# Changing a nanobody against a DUF1795 domain-containing protein

The starting design is a nanobody (VHH) that sits against a helix and the N-terminal strands of its target, a DUF1795 domain-containing protein from Planctomycetaceae.

Target: MSKTYASAGIQFIYPEDWELTEERGRDELTVSVNDGGTAQWSITLLREQPDPRHVLDQAVQAFREEYDELDIDESTLDLADQPALAVDLDFACFELLNSAFLRAFSVPGRTVLVLYQMTDHELEFLEPIFEAINSSLKIESAGD

Starting binder: EVQLVESGGGLVQAGGSLRLSCVASGIDISDYFLAWYRQPPGNERDWVATIYEDSIKYADSVKGRFTVSRDNAKNTLYLQMNSLEPEDTATYYCWDFDYNIWGQGTLVTVSS

Co-folded model of the target and the binder:
Amino acid sequence: MSKTYASAGIQFIYPEDWELTEERGRDELTVSVNDGGTAQWSITLLREQPDPRHVLDQAVQAFREEYDELDIDESTLDLADQPALAVDLDFACFELLNSAFLRAFSVPGRTVLVLYQMTDHELEFLEPIFEAINSSLKIESAGD
Amino acid sequence: EVQLVESGGGLVQAGGSLRLSCVASGIDISDYFLAWYRQPPGNERDWVATIYEDSIKYADSVKGRFTVSRDNAKNTLYLQMNSLEPEDTATYYCWDFDYNIWGQGTLVTVSS
């Protein structure tokens, strides 16, 4: 039970019973899927092509402003057959532990930010789902 | 009911080979996304390999030694494991994205 999103030069799979939303602006598009609860996965395309590091720093700063205790782990990995900057965040929200995962990279004409998050209780169950969404992600100018 | 059943595990000497099978029922595995995971004794479950459409990806620790294939007519996913090492000892699971289900696993023990 899966669906495929295919628009705006990107393609990915997601669970059929998850809700999909699009938010379009002049210079950005965000596509999000969520399970109706706490779990969500999103991709943002930025036409102004800001530096991926700057995009990640801004996103991390937003988390720092929202949460008093934020554990940050930085790395690099491949996403959509591209090298990506990665940041993994752990924080507490209403006495629940949460993880957020940020990935940023450039493709021709756009900067990409992938963000997904879930509670710690959901991590083992949902991690394969998010890994699958990430692995299915194709970007026309970068994909094989 | 939807089920995944792994088989083909057993005891093998280091350097040997095994082929694992994951037989699906209640679903058609020609759907895009299937994966193999393994859980070493006393440790967390680790990703091994993924097949999605005609794209196959492997964890670095198994690349070059393991091969994934799919037989849609038999509704079966395979994992061919060559050049086995003691660190490959684990229970191997197949996983399906569409239903988010796991098989019960098949134990592989690699002895020195």

Numbering is sequential along each chain, without an antibody scheme. The binder's CDR3 lies across the target's N-terminus and a hydrophobic patch around Ile13, Pro15, Ile129 and Ala132, with CDR1, CDR2 and some framework residues alongside. Every structure here, like every gain, loss or tie, is computed rather than measured.

Each candidate is made from the baseline, the best design so far, and compared with it.

## E53V

Q: How does E53V affect binding strength?

A: Predicted strength falls sharply. Glu53 in CDR2 forms a salt bridge with target Lys138, whereas the valine candidate has no reliable pose. Losing the charge pair may be the cause.

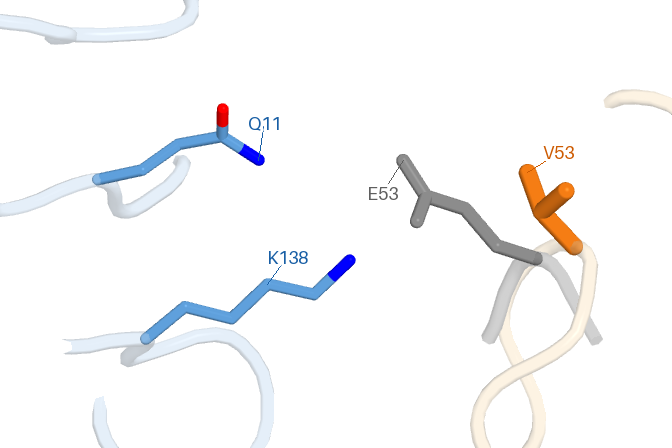
E53V, with the old side chain in gray, the new in orange, and target Gln11 and Lys138 in blue. Throughout, dashed lines are the polar contacts of just the one model drawn; the description keeps to bonds found in a majority of the models.

## Y52K

Q: Does Y52K damage binding?

A: It does; modelled binding suffers badly. Tyr52 in CDR2 rests on target Ile13. A charged lysine probably suits this nonpolar neighbor poorly, and the binder's placement becomes uncertain.

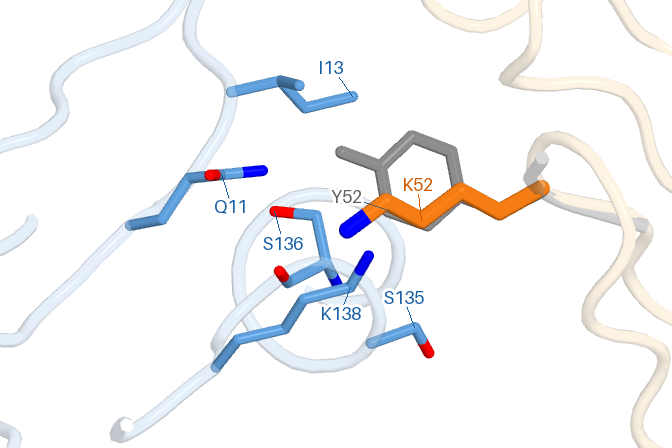
Y52K overlaid on the earlier pose, near target Ile13 and Ser136.

## Y52Q

Q: Would you expect Y52Q to help engage the target?

A: No, it is predicted to hinder engagement greatly, leaving no convincing pose. Glutamine is uncharged, so the problem it shares with lysine may be poorer hydrophobic cover for target Ile13.

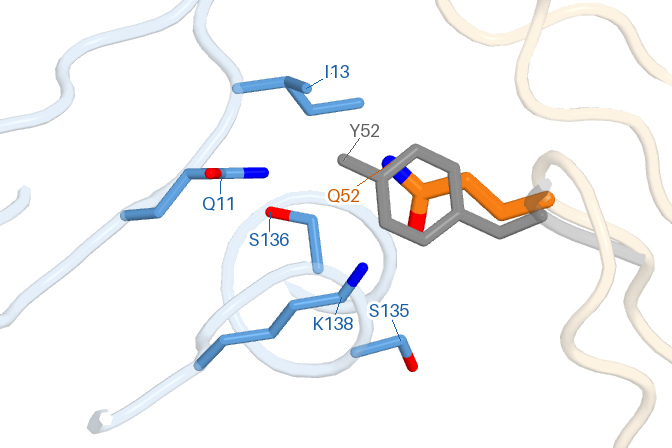
Y52Q overlaid on the earlier pose, near target Ile13 and Ser136.

## N100R

Q: Before N100R goes on an order sheet, does it hurt binding?

A: No, it is predicted to help greatly. Asn100 in CDR3 touches target Phe125 and Ile129. Arginine keeps the Ile129 contact and reaches target Asp17, forming a salt bridge that plausibly explains the gain.

Elsewhere, binder Trp47 now meets target Glu131, binder Thr50 meets target Ser135, and binder Lys57 pairs with target Asp81. This candidate becomes the baseline.

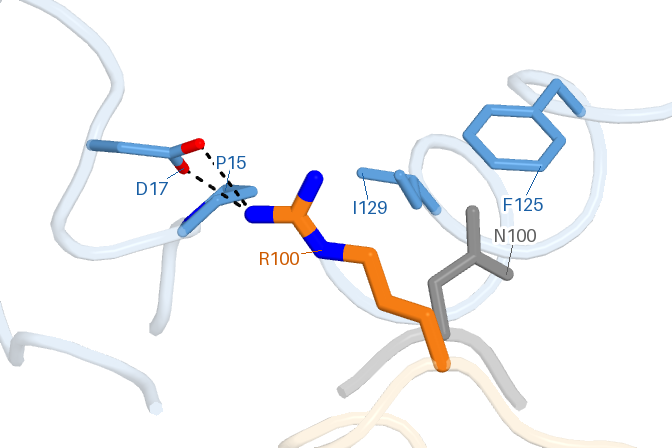
N100R with target Pro15, Asp17, Phe125 and Ile129.

## K57I, F97G and Y99S

Q: Does the candidate with K57I, F97G and Y99S outperform the baseline?

A: No, it underperforms badly in prediction and cannot be placed reliably. CDR2 loses the charge that pairs with target Asp81. CDR3 loses the Phe97 ring covering the hydrophobic patch and the Tyr99 ring against target Met1. Any of these losses could contribute.

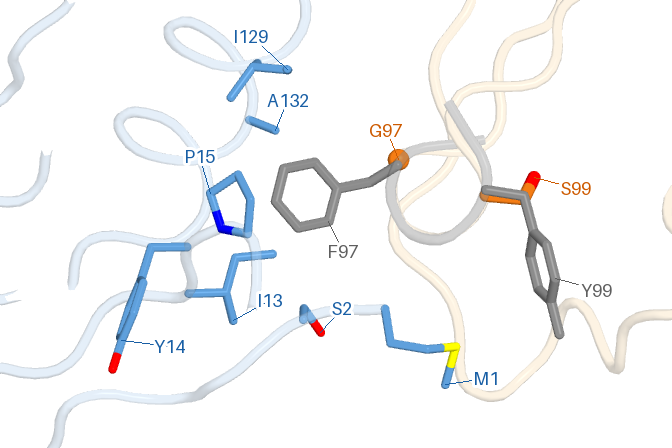
F97G and Y99S overlaid on the earlier pose, near target Met1, Ile13 and Pro15.

## F33D

Q: In brief, what is the effect of F33D on binding?

A: Strongly negative, as modelled. Phe33 in CDR1 lies against target Ile13, Ala132 and Ser135, but no dependable pose emerges with aspartate. Burying a charge on this largely nonpolar surface is probably costly.

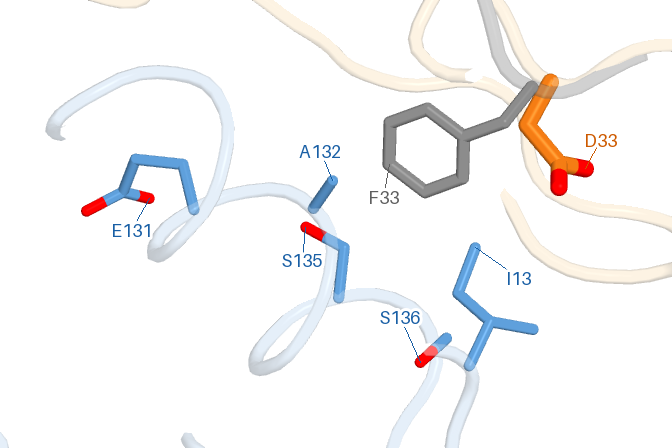
F33D overlaid on the earlier pose, near target Ile13, Glu131 and Ala132.

## Y52R, K57W and R100G

Q: How do Y52R, K57W and R100G affect binding strength?

A: Computed strength drops steeply, and the pose is uncertain. The changes remove the binder's salt-bridge partners for target Asp81 and Asp17 and put a charge where tyrosine meets target Ile13. Their effects cannot be separated.

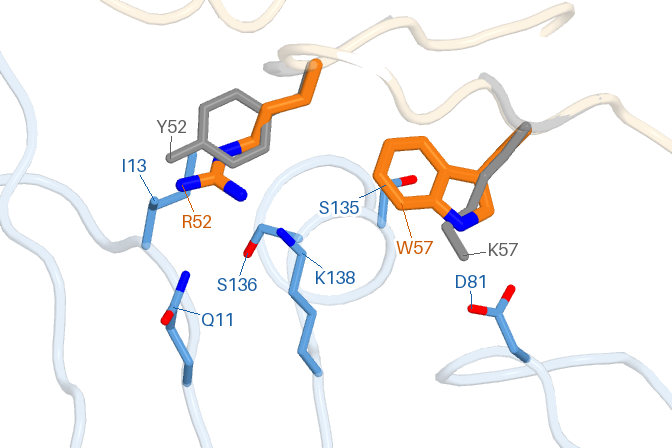
K57W and Y52R overlaid on the earlier pose, near target Ile13 and Asp81.

## F33Y, Y52I and Y99S

Q: Do F33Y, Y52I and Y99S damage binding?

A: They don't; predicted binding is stable. Binder Tyr33 still touches target Ile13 and Ala132. Binder Ile52 keeps tyrosine's contacts with target Ile13 and Ser136, suggesting that a nonpolar chain can replace that ring.

Binder Ser99 lets go of target Met1, and other contacts disappear, including the salt bridge from binder Glu53 to target Lys138. That bridge alone may therefore not explain E53V. The baseline stays.

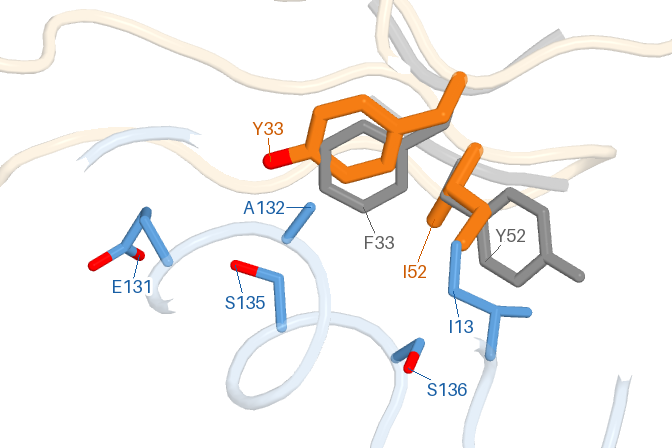
F33Y and Y52I with target Ile13, Ala132 and Ser136.

## F33N

Q: Would you expect F33N to help engage the target?

A: No, modelled engagement seems unaffected, and the change is not kept. Asparagine retains target Ile13 but loses Ala132 and Ser135. Since it resembles aspartate in size, charge looks like the trouble with F33D.

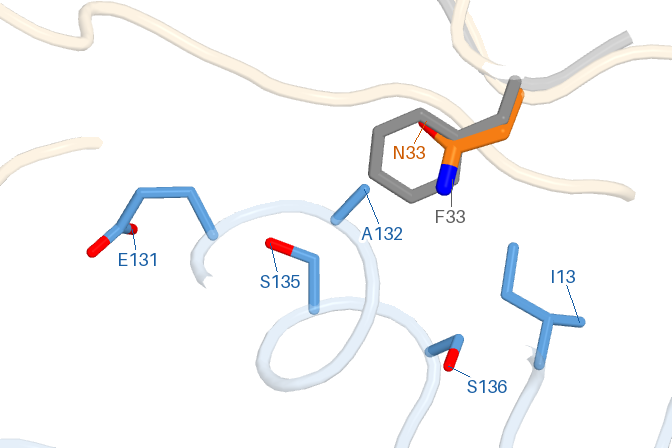
F33N with target Ile13, Ala132 and Ser135.

## F33L

Q: Before F33L is ordered, does it hurt binding?

A: No, predicted binding improves greatly. Leucine stays against target Ile13 and Ala132 while giving up Ser135. A smaller hydrophobic side chain may fit more comfortably, though the contacts alone do not explain the gain. Leu33 joins Arg100 in the baseline.

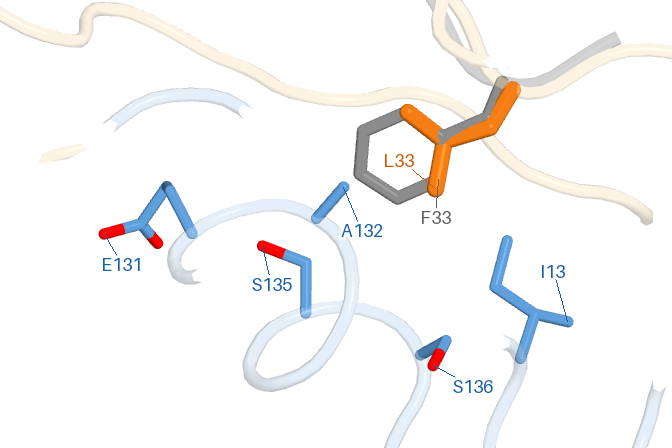
F33L with target Ile13, Ala132 and Ser135.

## K57R

Q: Does the K57R candidate outperform the baseline?

A: No, they are predicted to perform alike. Lysine pairs with target Asp81 and touches Ser135. Arginine pairs with target Glu131 instead, adding hydrogen bonds to Ser135 and the Asp78 backbone. The trade apparently evens out, and the baseline keeps lysine.

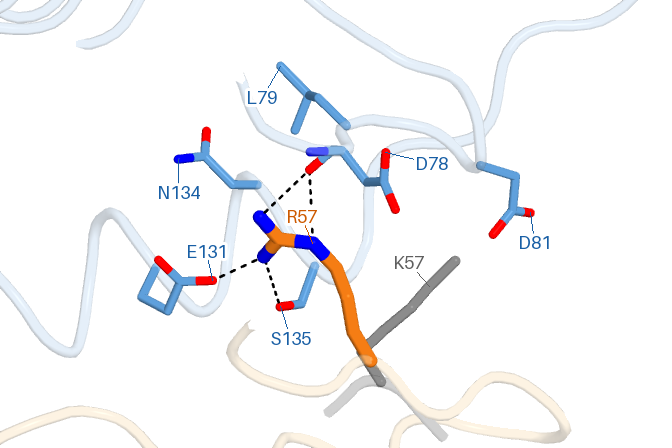
K57R with target Asp78, Asp81, Glu131 and Ser135.

## Y32F, L33I and R100T

Q: What is the predicted effect of Y32F, L33I and R100T?

A: Negative. In CDR1, Phe32 loses a faint contact with target Met1, and Ile33 keeps target Ile13 but loses Ala132. Binder Thr100 touches target Phe125 and Ile129 but cannot form the Asp17 salt bridge. Binder Asp98 also loses a hydrogen bond to target Ser2. No single cause is isolated.

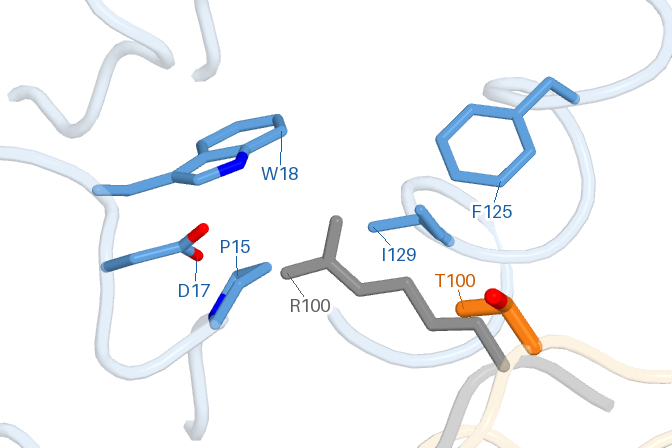
R100T with target Asp17, Phe125 and Ile129.

## Y52F, D98H and Y99V

Q: How do Y52F, D98H and Y99V affect binding strength?

A: Expected strength decreases greatly, with no trustworthy pose. In the baseline, Asp98 hydrogen-bonds to target Met1 and Ser2, while binder Tyr99 leans on that methionine. Disturbing this grip may matter, as may removing the hydroxyl from binder Tyr52.

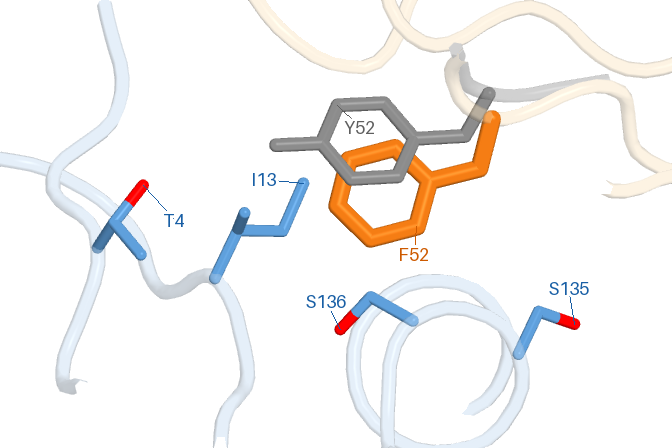
Y52F overlaid on the earlier pose, near target Ile13 and Ser136.

## Y32R, S55R and K57R

Q: Do Y32R, S55R and K57R damage binding?

A: They don't; predicted binding improves. Ser55 in CDR2 has no steady partner, but the longer arginine forms a salt bridge with target Asp81, hydrogen-bonds to the Ser136 and Leu137 backbone, and rests on Lys138. Binder Arg57 again switches to target Glu131, while binder Arg32 makes no lasting contact.

K57R alone is neutral, so the benefit may come from engaging both acidic residues at once, though S55R is not tested separately. All three changes enter the baseline.

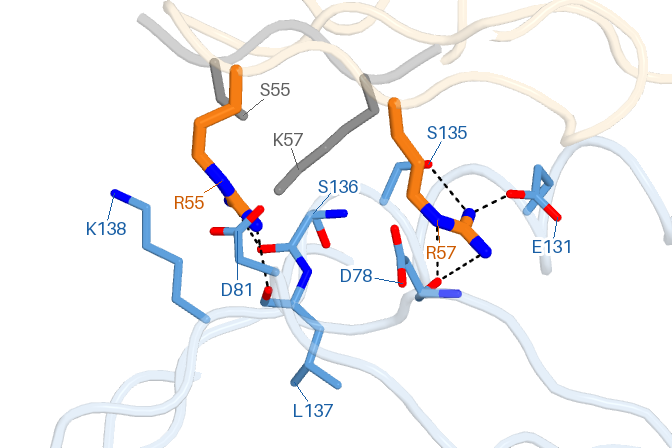
K57R and S55R with target Asp81, Glu131, Ser136 and Leu137.

## L33W

Q: Would you expect L33W to help engage the target?

A: No, it is expected to hinder engagement severely, and no clear pose is found. Tryptophan is probably too bulky for the space leucine fills against target Ile13 and Ala132.

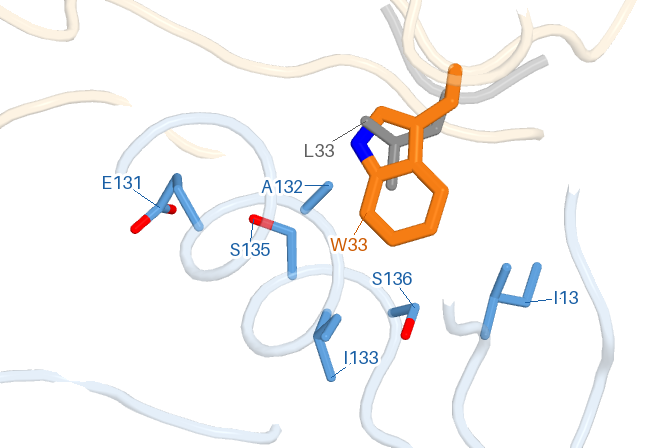
L33W with target Ile13, Ala132 and Ser136.

## R55Y, F97I and D98Y

Q: Before R55Y, F97I and D98Y are ordered together, do they hurt binding?

A: Yes, computed binding suffers heavily, and the placement is unreliable. The binder gives up its charge beside target Asp81, its aromatic ring over the hydrophobic patch and its aspartate beside target Ser2. Each change's share is unknown.

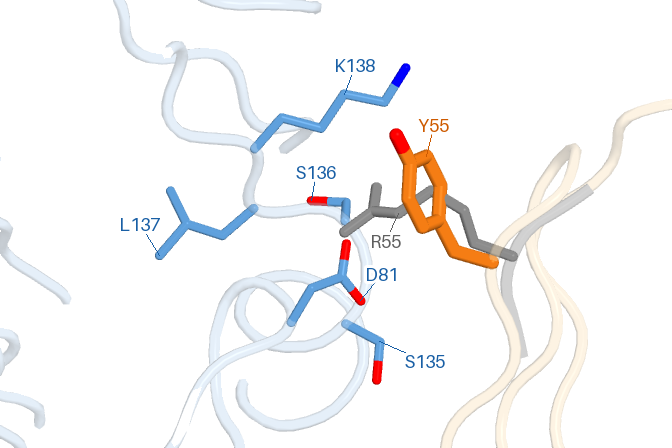
R55Y overlaid on the earlier pose, near target Asp81 and Lys138.

## F97N

Q: Does the F97N candidate outperform the baseline?

A: No, it is predicted to fall far short. Binder Phe97 spans target Ser2, Ile13, Tyr14, Pro15, Ile129 and Ala132. Small, polar asparagine presumably cannot cover this surface, and no credible pose remains.

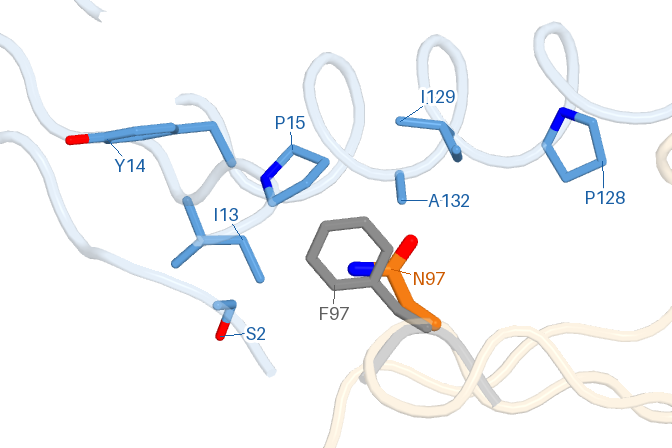
F97N overlaid on the earlier pose, near target Ile13, Pro15, Ile129 and Ala132.

## What this target wants

The best design carries Y32R, F33L, S55R, K57R and N100R. It has a confidently modelled interface and is predicted to bind far better than the start.

Final binder: EVQLVESGGGLVQAGGSLRLSCVASGIDISDRLLAWYRQPPGNERDWVATIYEDRIRYADSVKGRFTVSRDNAKNTLYLQMNSLEPEDTATYYCWDFDYRIWGQGTLVTVSS

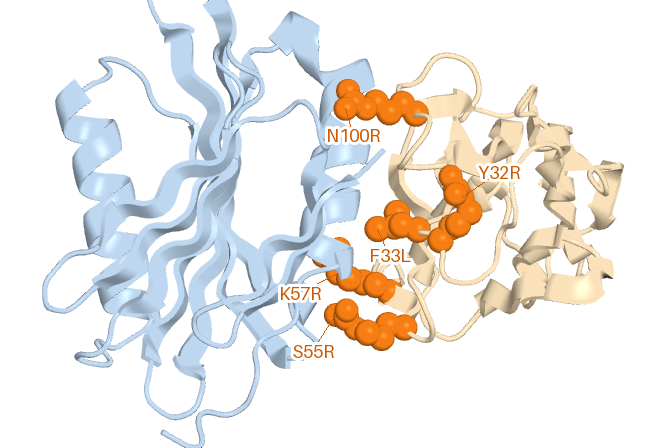
The final complex, with the target in pale blue, the binder in pale orange and side chains that differ from the start as orange spheres.

The predictions favor a hydrophobic center on the binder: Phe97 across the target's nonpolar patch, a medium-sized Leu33 against target Ile13 and Ala132, and tyrosine or perhaps isoleucine at 52. Binder Trp95 and Trp102, never varied, cover target Pro128, while binder Asp98 holds the target's N-terminus.

Around that center, they favor complementary charges. Binder Arg100, Arg55 and Arg57 reach target Asp17, Asp81 and Glu131 respectively, and binder Glu53 faces target Lys138.

They disfavor aspartate or bulky tryptophan at binder position 33, lysine or glutamine at 52, valine at 53, and a small polar replacement for Phe97.